Designing an antibody Fv against a Clostridiales SecB

The target is the preprotein translocase subunit SecB from a Clostridiales bacterium, possibly just one domain of it. The site spans a strand, a helix and neighbouring loops. All structures and binding effects here are predicted by computation, and none is measured.

Target sequence: MEKHAKLITYKINEIEYKFNEGIKPGEKFQITPKIECKMGRNDKTLFINLSVRINEDISSPVPFNIKVAIFSTFAVVEEADQQVYIAEAIETLYPFLRAAVASITANCNIPPYVLPIINPESATPEGNKEKLN

Starting design: VH: DVQLQESGPSLVKPSQTLSLTCSVTGDSIKSRALSWIRKFPGNRLEYMGYVFSFGLEGYNPSLKSRISITRDTSKNQYYLDLNSVTTEDTATYYCANFGSTYWGQGTLVTVSA VL: DIVLTQSPATLSVTPGNSVSLSCRASQSASNILHWYQQKSHESPRLLIKYASKPESGIPSRFRGRGRGTRFRLSINSVETEDFGMYFCQQFDFDQFTFGGGTKLEIK

Backbone model:
């Protein structure tokens, strides 16, 4: 199948990492990443800023605080459905977020954290798999 | 095809939170994202915000401080919460897919003492 | 933010005549503008997407045109079922803006 949004360029334009020294040995935690997207379109060019955050405001306690933001541009097929080309663009970008978070955590000498698998067609992040239909 | 149906209270008091539910059935490919839109008396439409099935969300800046759109995957339902309502929030509230090709029937919510 | 200004606010027409509705964007929207119809006691219905492409099942008497800041919806030979509200909508950097609407009513 031809894609309706084709990646032109991307760059990671923000990385934040801070280890949470307040985590006690044996303390249980649940990591809940928050994904945010800002998008705009001018003619056939789609602009997407896709970011992920993990921090104490989202869930507590957490072993670390992370933000990664990707800025990207896509070429969009004229007259393509918005739901389709936005989902395709996010599917294209999300693996880069996953790789970045895993790499950052691995380089900080802690077990690498891998963002959940997300399937836009299945409706939820990995921890809440359900079908909409 | 996708079927959308709004439900919730028809009367809310000022300063309370307006809470509505959208129940979704049908084609999951055509319902990857859900939007809330409202129509004021006088026939003006306002796009309120959206949430994608995988959790990505976006809100109208004019509502950003008091709106929340969420999803319960176990019930295949989407929710609108609008805090601190006033009489100016009286409107017919619709849920629709992101592309706005499928719309619910709408539910009138009146905000009054 | 893009502001969409629709004119006229009300348009009275005799069935069989043709009309044209205007939507002006405060800044360029390219061709990313959509038209909706809402009849009394019904939900809005998408008519035209991307300024000029009809949605499936829309009668050929509805035609959209425009690019940039000026857009028009034409209805050739208005039928009695066409009366109601018409809205334009634009995609604008994480925002979806509606115009104020045009009421099409019988003369």
């Amino acid at each position: 199948m031809e894609k309706h949004a084709k990646l032109i360029t991307y760059k990671i334009n923000e990385i934040e990492y801070k280890f949470n020294e307040g985590i006690k040995p044996g303390e249980k935690f649940q990591i809940t990443p928050k994904i945010e997207c800002k998008m705009g379109r001018n003619d056939k060019t789609l602009f997407i800023n896709l970011s992920v955050r993990i921090n104490e405001d989202i869930s507590s306690p957490v072993p670390f605080n992370i933000k990664v933001a990707i800025f990207s541009t896509f070429a969009v097929v004229e007259e393509a459905d918005q739901q389709v080309y936005i989902a395709e663009a996010i599917e294209t970008l999300y693996p880069f977020l996953r790789a970045a978070v895993a790499s950052i955590t691995a380089n900080c000498n802690i077990p690498p954290y891998v963002l959940p698998i997300i399937n836009p067609e299945s409706a939820t992040p990995e921890g809440n798999k359900e079908k909409l239909n | 095809d996708v079927q959308l149906q709004e439900s919730g209270p028809s009367l809310v008091k000022p300063s309370q939170t307006l809470s509505l539910t959208c129940s979704v059935t049908g084609d999951s490919i055509k319902s990857r994202a859900l939007s809330w839109i409202r129509k004021f008396p006088g026939n003006r439409l306002e796009y309120m915000g959206y949430v994608f099935s995988f959790g990505l969300e976006g809100y109208n800046p004019s509502l950003k401080s008091r709106i929340s759109i969420t999803r319960d995957t176990s019930k295949n339902q989407y929710y609108l919460d609008l805090n601190s309502v006033t009489t100016e929030d009286t409107a017919t509230y619709y849920c629709a897919n992101f592309g706005s090709t499928y719309w619910g029937q709408g539910t009138l919510v009146t905000v009054s003492a | 933010d893009i502001v969409l200004t629709q004119s006229p606010a009300t348009l009275s027409v005799t069935p069989g005549n043709s009309v044209s509705l205007s939507c002006r964007a405060s800044q360029s929207a390219s061709n990313i503008l959509h038209w909706y119809q809402q009849k009394s006691h019904e939900s809005p219905r998408l008519l035209i997407k991307y300024a000029s492409k009809p949605e499936s099942g829309i009668p050929s008497r509805f035609r959209g045109r425009g690019r940039g800041t000026r857009f028009r919806l034409s209805i050739n030979s208005v039928e009695t079922e066409d009366f109601g509200m018409y809205f334009c909508q634009q995609f604008d950097f994480d925002q979806f803006t509606f115009g104020g609407g045009t009421k099409l009513e019988i003369k």

Numbering runs sequentially along each chain. Binder residues are marked heavy-chain or light-chain; unmarked residues are the target's.

The first candidate changes heavy-chain F to L at position 98 and G to K at 99, with light-chain I to S at 32 and F to W at 93. The old residues respectively pack against Q82, Q83 and I86, graze Q83, lean on R41 and cover G40. It comes out behind in the prediction, with no reliable pose. Shrinking two packing side chains may contribute.

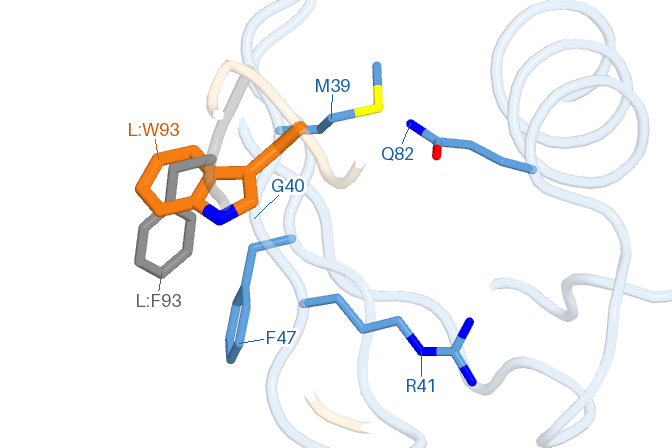
Light-chain F to W at position 93 near M39, G40 and F47, with the old side chain gray, the new one orange and target residues blue. The close-ups each come from a single predicted structure, whose polar contacts are dashed; the description keeps to bonds found in a majority of the models.

Next come heavy-chain S to R at position 53 and F to W at 54. The serine brushes P120, and the phenylalanine lies against I90, I118 and P120. The modelled interface deteriorates and the placement becomes uncertain. Two larger neighbours may crowd this patch.

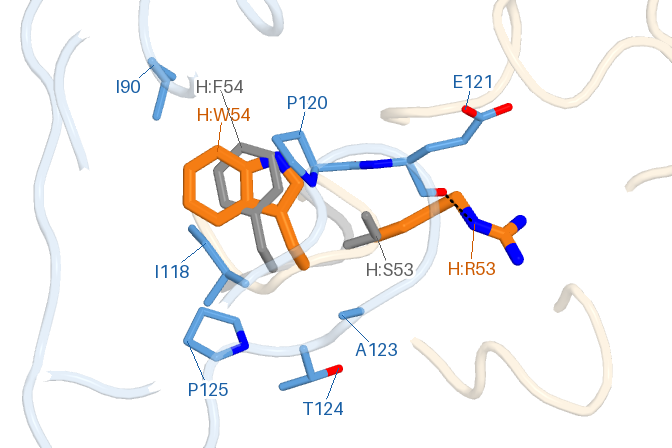
Heavy-chain S to R at position 53 and F to W at 54, near I90, I118 and P120.

Another candidate takes heavy-chain A to S at position 33, which skims Q83, and L to Y at 56, which rests on E36 and C37. It scores far below the starting design, without a dependable pose. Tyrosine may be too bulky against the strand, though the serine could also matter.

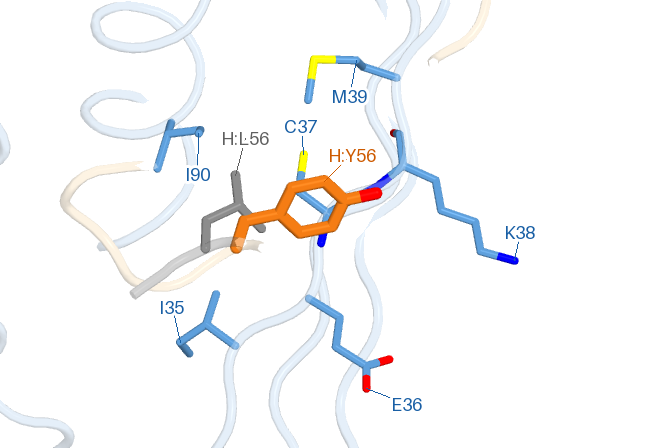
Heavy-chain L to Y at position 56, laid onto the earlier pose beside E36 and C37.

Heavy-chain F to W at position 54 returns with G to F at 99, plus light-chain S to G at 30 and Y to F at 50. The heavy-chain residues meet the I90 patch and Q83 as before. The serine touches D43, while the tyrosine packs on E79 and A80 and hydrogen-bonds to the A80 backbone. By the model, this candidate is much less likely to bind, and no pose is convincing. Losing the tyrosine hydroxyl is one of several possible costs.

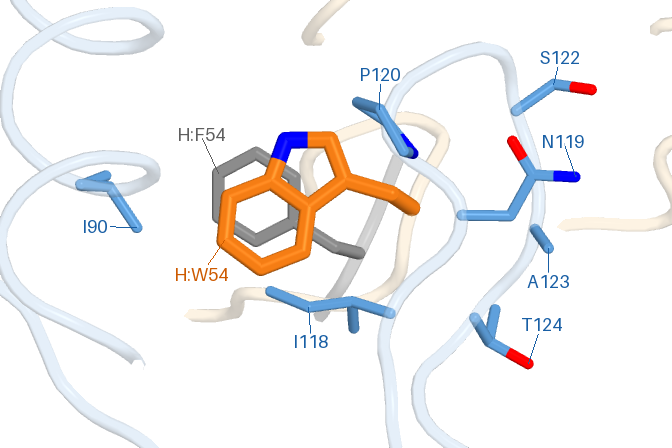
Heavy-chain F to W at position 54 near I90, I118 and P120.

The next set is heavy-chain N to S at position 97, with light-chain S to Y at 30, N to I at 31 and K to G at 53. In order, the originals graze Q83, touch D43, hydrogen-bond to E78 and form a salt bridge with E79. The prediction puts it far behind and cannot place it confidently. Stripping polar partners from the acidic loop is a plausible cause.

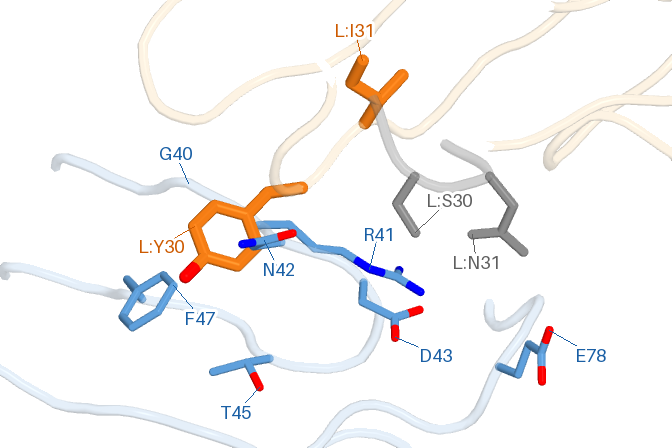
Light-chain S to Y at position 30 and N to I at 31, laid onto the earlier pose near D43 and E78.

Heavy-chain S to G at position 53 is then paired with G to E at 55, where the old residues only brush P120 and I35, respectively. The modelled interface deteriorates sharply, leaving no trustworthy pose. Such faint contacts do not explain this; moving a glycine may alter the loop's shape.

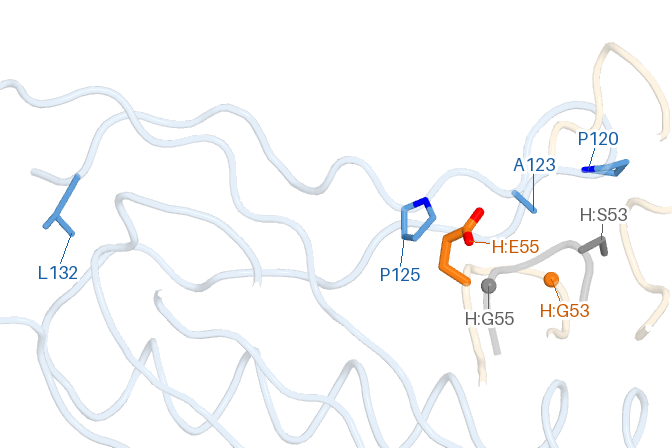
Heavy-chain S to G at position 53 and G to E at 55, near P120, A123 and P125.

The following candidate combines heavy-chain G to F at position 26 and F to I at 54 with light-chain F to L at 91 and F to W at 93. The glycine has no lasting contact; the phenylalanines meet the I90 patch, Q82 and G40, respectively. It scores about level with the starting design. Heavy-chain F26 stays off the target, and heavy-chain I54 keeps its predecessor's contacts. Light-chain W93 reaches K38, M39, F47 and F71, but light-chain L91 loosens on Q82, and light-chain Y50 trades E79 and A80 for Y85. Gains and losses may cancel, and nothing is kept.

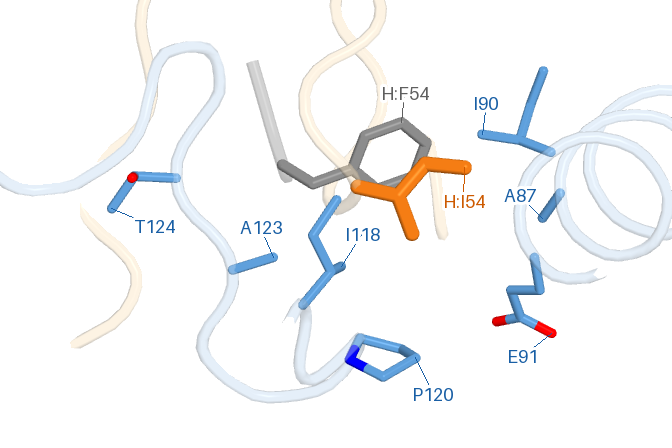
Heavy-chain F to I at position 54 near I90, I118 and P120.

Heavy-chain Y to G at position 50 comes next, with G to D at 99. The tyrosine lightly touches C37 and M39, and the glycine Q83. This pair falls far behind in the prediction, with its pose unresolved. Removing the ring may leave a cavity. Lysine, phenylalanine and aspartate at heavy-chain 99 all accompany losses, suggesting little room there, though none is tested alone.

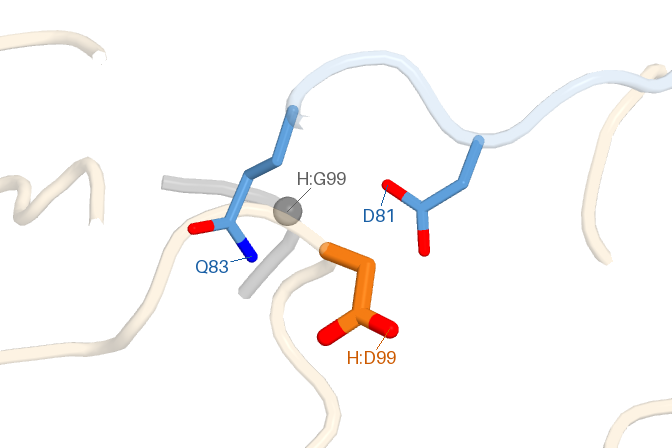
Heavy-chain G to D at position 99, laid onto the earlier pose near D81 and Q83.

Another candidate makes heavy-chain S to I at position 53, F to H at 54 and L to I at 56, plus light-chain D to A at 92. The heavy-chain residues contact P120, the I90 patch, and E36 and C37, respectively; the aspartate has no stable partner. The modelled interface improves greatly, and this becomes the working design. In a shifted pose, heavy-chain I53 packs on A87, heavy-chain H54 hydrogen-bonds to E91, and heavy-chain I56 meets I35, E36 and I90. Light-chain A92 forms a backbone hydrogen bond with R41. Compact hydrophobic packing and one less acid facing an acidic target probably help, but no substitution can take sole credit.

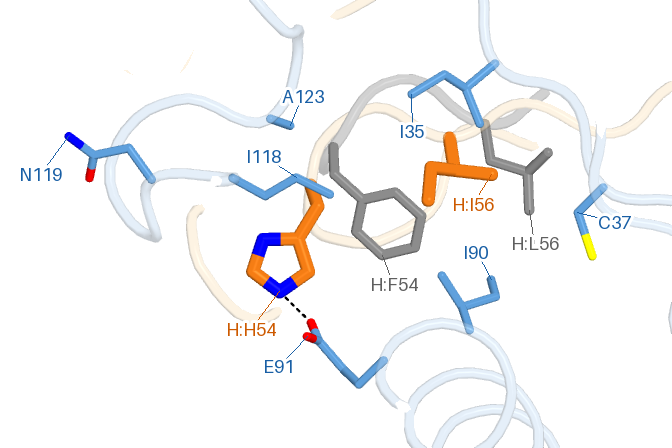
Heavy-chain F to H at position 54 and L to I at 56, near I35, I90 and E91.

From there come heavy-chain H to G at position 54 and light-chain S to N at 30, I to Q at 32 and Y to Q at 50. The histidine bonds to E91, the serine to N42 and the D43 backbone, and the tyrosine to R41 and the A80 backbone; the isoleucine packs on R41. The candidate scores below the working design. Light-chain N30 keeps N42 and light-chain Q32 keeps R41, but heavy-chain G54 and light-chain Q50 make only glancing contacts. Losing both rings probably costs packing and hydrogen bonds.

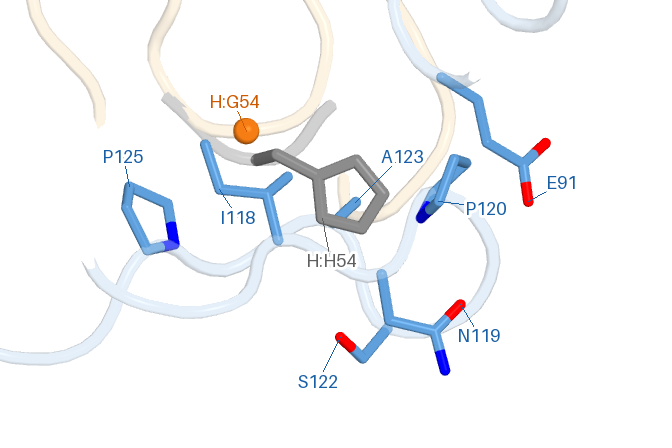
Heavy-chain H to G at position 54 near E91, I118 and A123.

The next pair is heavy-chain K to R at position 30 and E to F at 57. The lysine forms a salt bridge with E121, and the glutamate's backbone hydrogen-bonds to I35 and C37. The candidate comes out ahead in the prediction and becomes the working design. Heavy-chain R30 gives up the bridge and rests on N119. Heavy-chain F57 retains the backbone bonds and adds packing on K34, I35 and E36. Covering the strand while removing a negative charge near E36 may explain the gain, though the arginine's share is unknown.

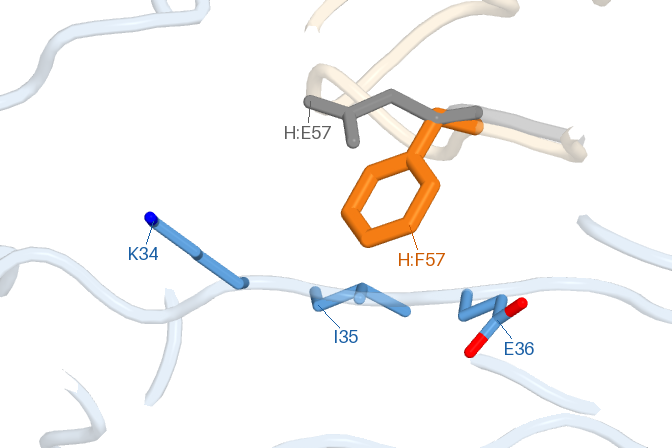
Heavy-chain E to F at position 57 beside K34, I35 and E36.

Heavy-chain H to W at position 54 is then tried with light-chain F to L at 93. The histidine bonds to E91 and now packs on Y94, while the phenylalanine just skims M39. The modelled interface is essentially unchanged, so the working design stays. Heavy-chain W54 spreads over I90, E91, Y94, N119 and P120, perhaps offsetting the lost hydrogen bond and showing that tryptophan can fit in this setting. Light-chain L93 remains peripheral.

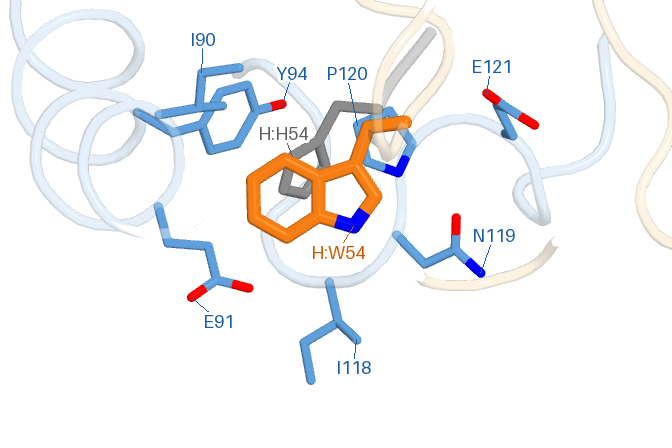
Heavy-chain H to W at position 54 near I90, E91, Y94 and P120.

Light-chain S to T at position 30 and F to W at 93 follow, replacing the partner of N42 and D43 and the ring that skims M39. By the model, this candidate is less likely to bind. The pose shifts: light-chain W93 packs on M39, F47, N49 and F71, but light-chain T30 only grazes R41, and contacts with Q82, A87 and Y94 are lost. The extra packing apparently fails to repay those losses.

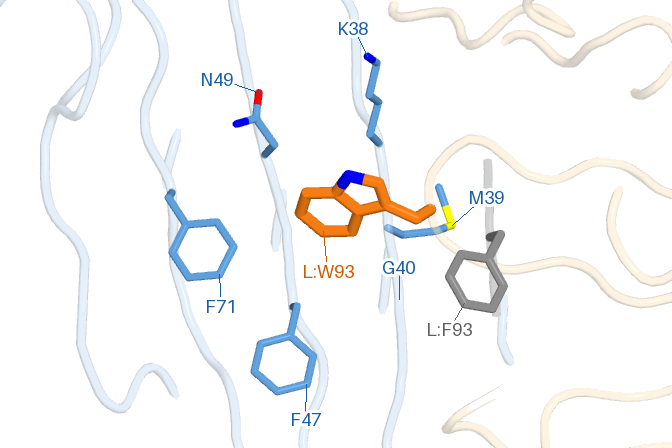
Light-chain F to W at position 93 near M39, F47 and F71, with the old binder laid onto the new pose.

Another candidate has heavy-chain H to Y at position 54 and light-chain Y to W at 50. The histidine engages E91 and Y94; the tyrosine engages R41, E79 and A80. The prediction is about even, and neither substitution is kept. Heavy-chain Y54 lies on I118 and P120, and light-chain W50 on R41, E79 and Q82. Aromatic packing seems to compensate for the lost hydrogen bonds.

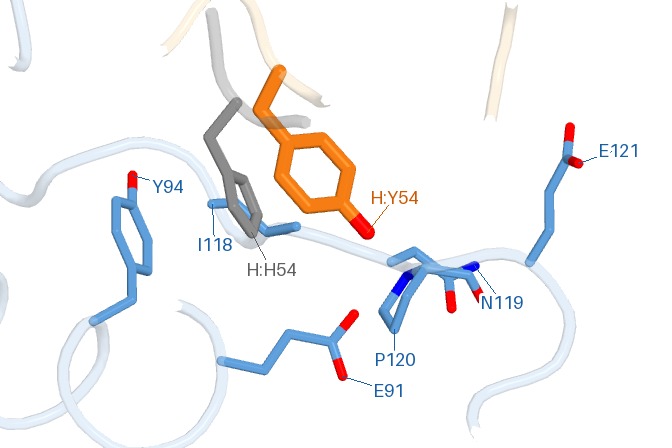
Heavy-chain H to Y at position 54 near E91, I118 and P120.

The best design carries heavy-chain R30, I53, H54, I56 and F57 with light-chain A92. It scores far above the start, and its predicted interface is confident.

Final design: VH: DVQLQESGPSLVKPSQTLSLTCSVTGDSIRSRALSWIRKFPGNRLEYMGYVFIHGIFGYNPSLKSRISITRDTSKNQYYLDLNSVTTEDTATYYCANFGSTYWGQGTLVTVSA VL: DIVLTQSPATLSVTPGNSVSLSCRASQSASNILHWYQQKSHESPRLLIKYASKPESGIPSRFRGRGRGTRFRLSINSVETEDFGMYFCQQFAFDQFTFGGGTKLEIK

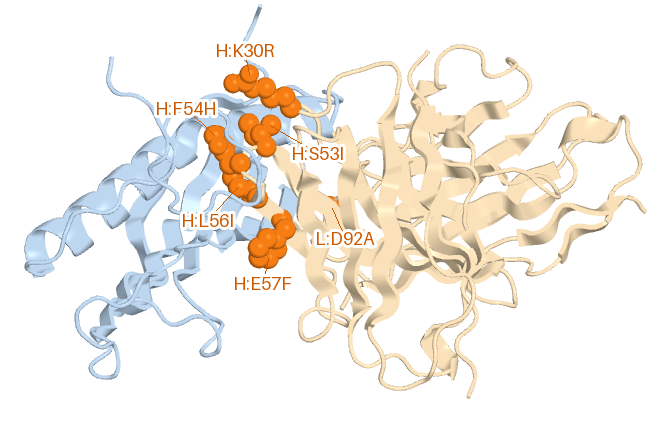
The final complex, with the target pale blue, the binder pale orange and the side chains that differ from the start as orange spheres.

The predictions favor a binder that grips both strand and helix. Heavy-chain F52 and F98 supply rings against the helix around I86, with compact hydrophobic residues at heavy-chain 53 and 56. Heavy-chain 54 suits histidine facing E91, though other rings are tolerated. Heavy-chain 57 suits phenylalanine over backbone bonds to the strand, a pairing that light-chain A92 and D94 continue at R41 and M39. The loops call for light-chain S30 at N42 and D43, an aromatic at light-chain 50, and positive charges at light-chain 53 and 67 facing E79 and D43.

On evidence from combined substitutions only, the predictions argue against replacing heavy-chain G55, G99 or light-chain S30, shrinking the interface rings at position 50 of either chain, and removing polar partners from the acidic loop. Tryptophan at light-chain 93 adds contacts, but never appears in a candidate that comes out ahead.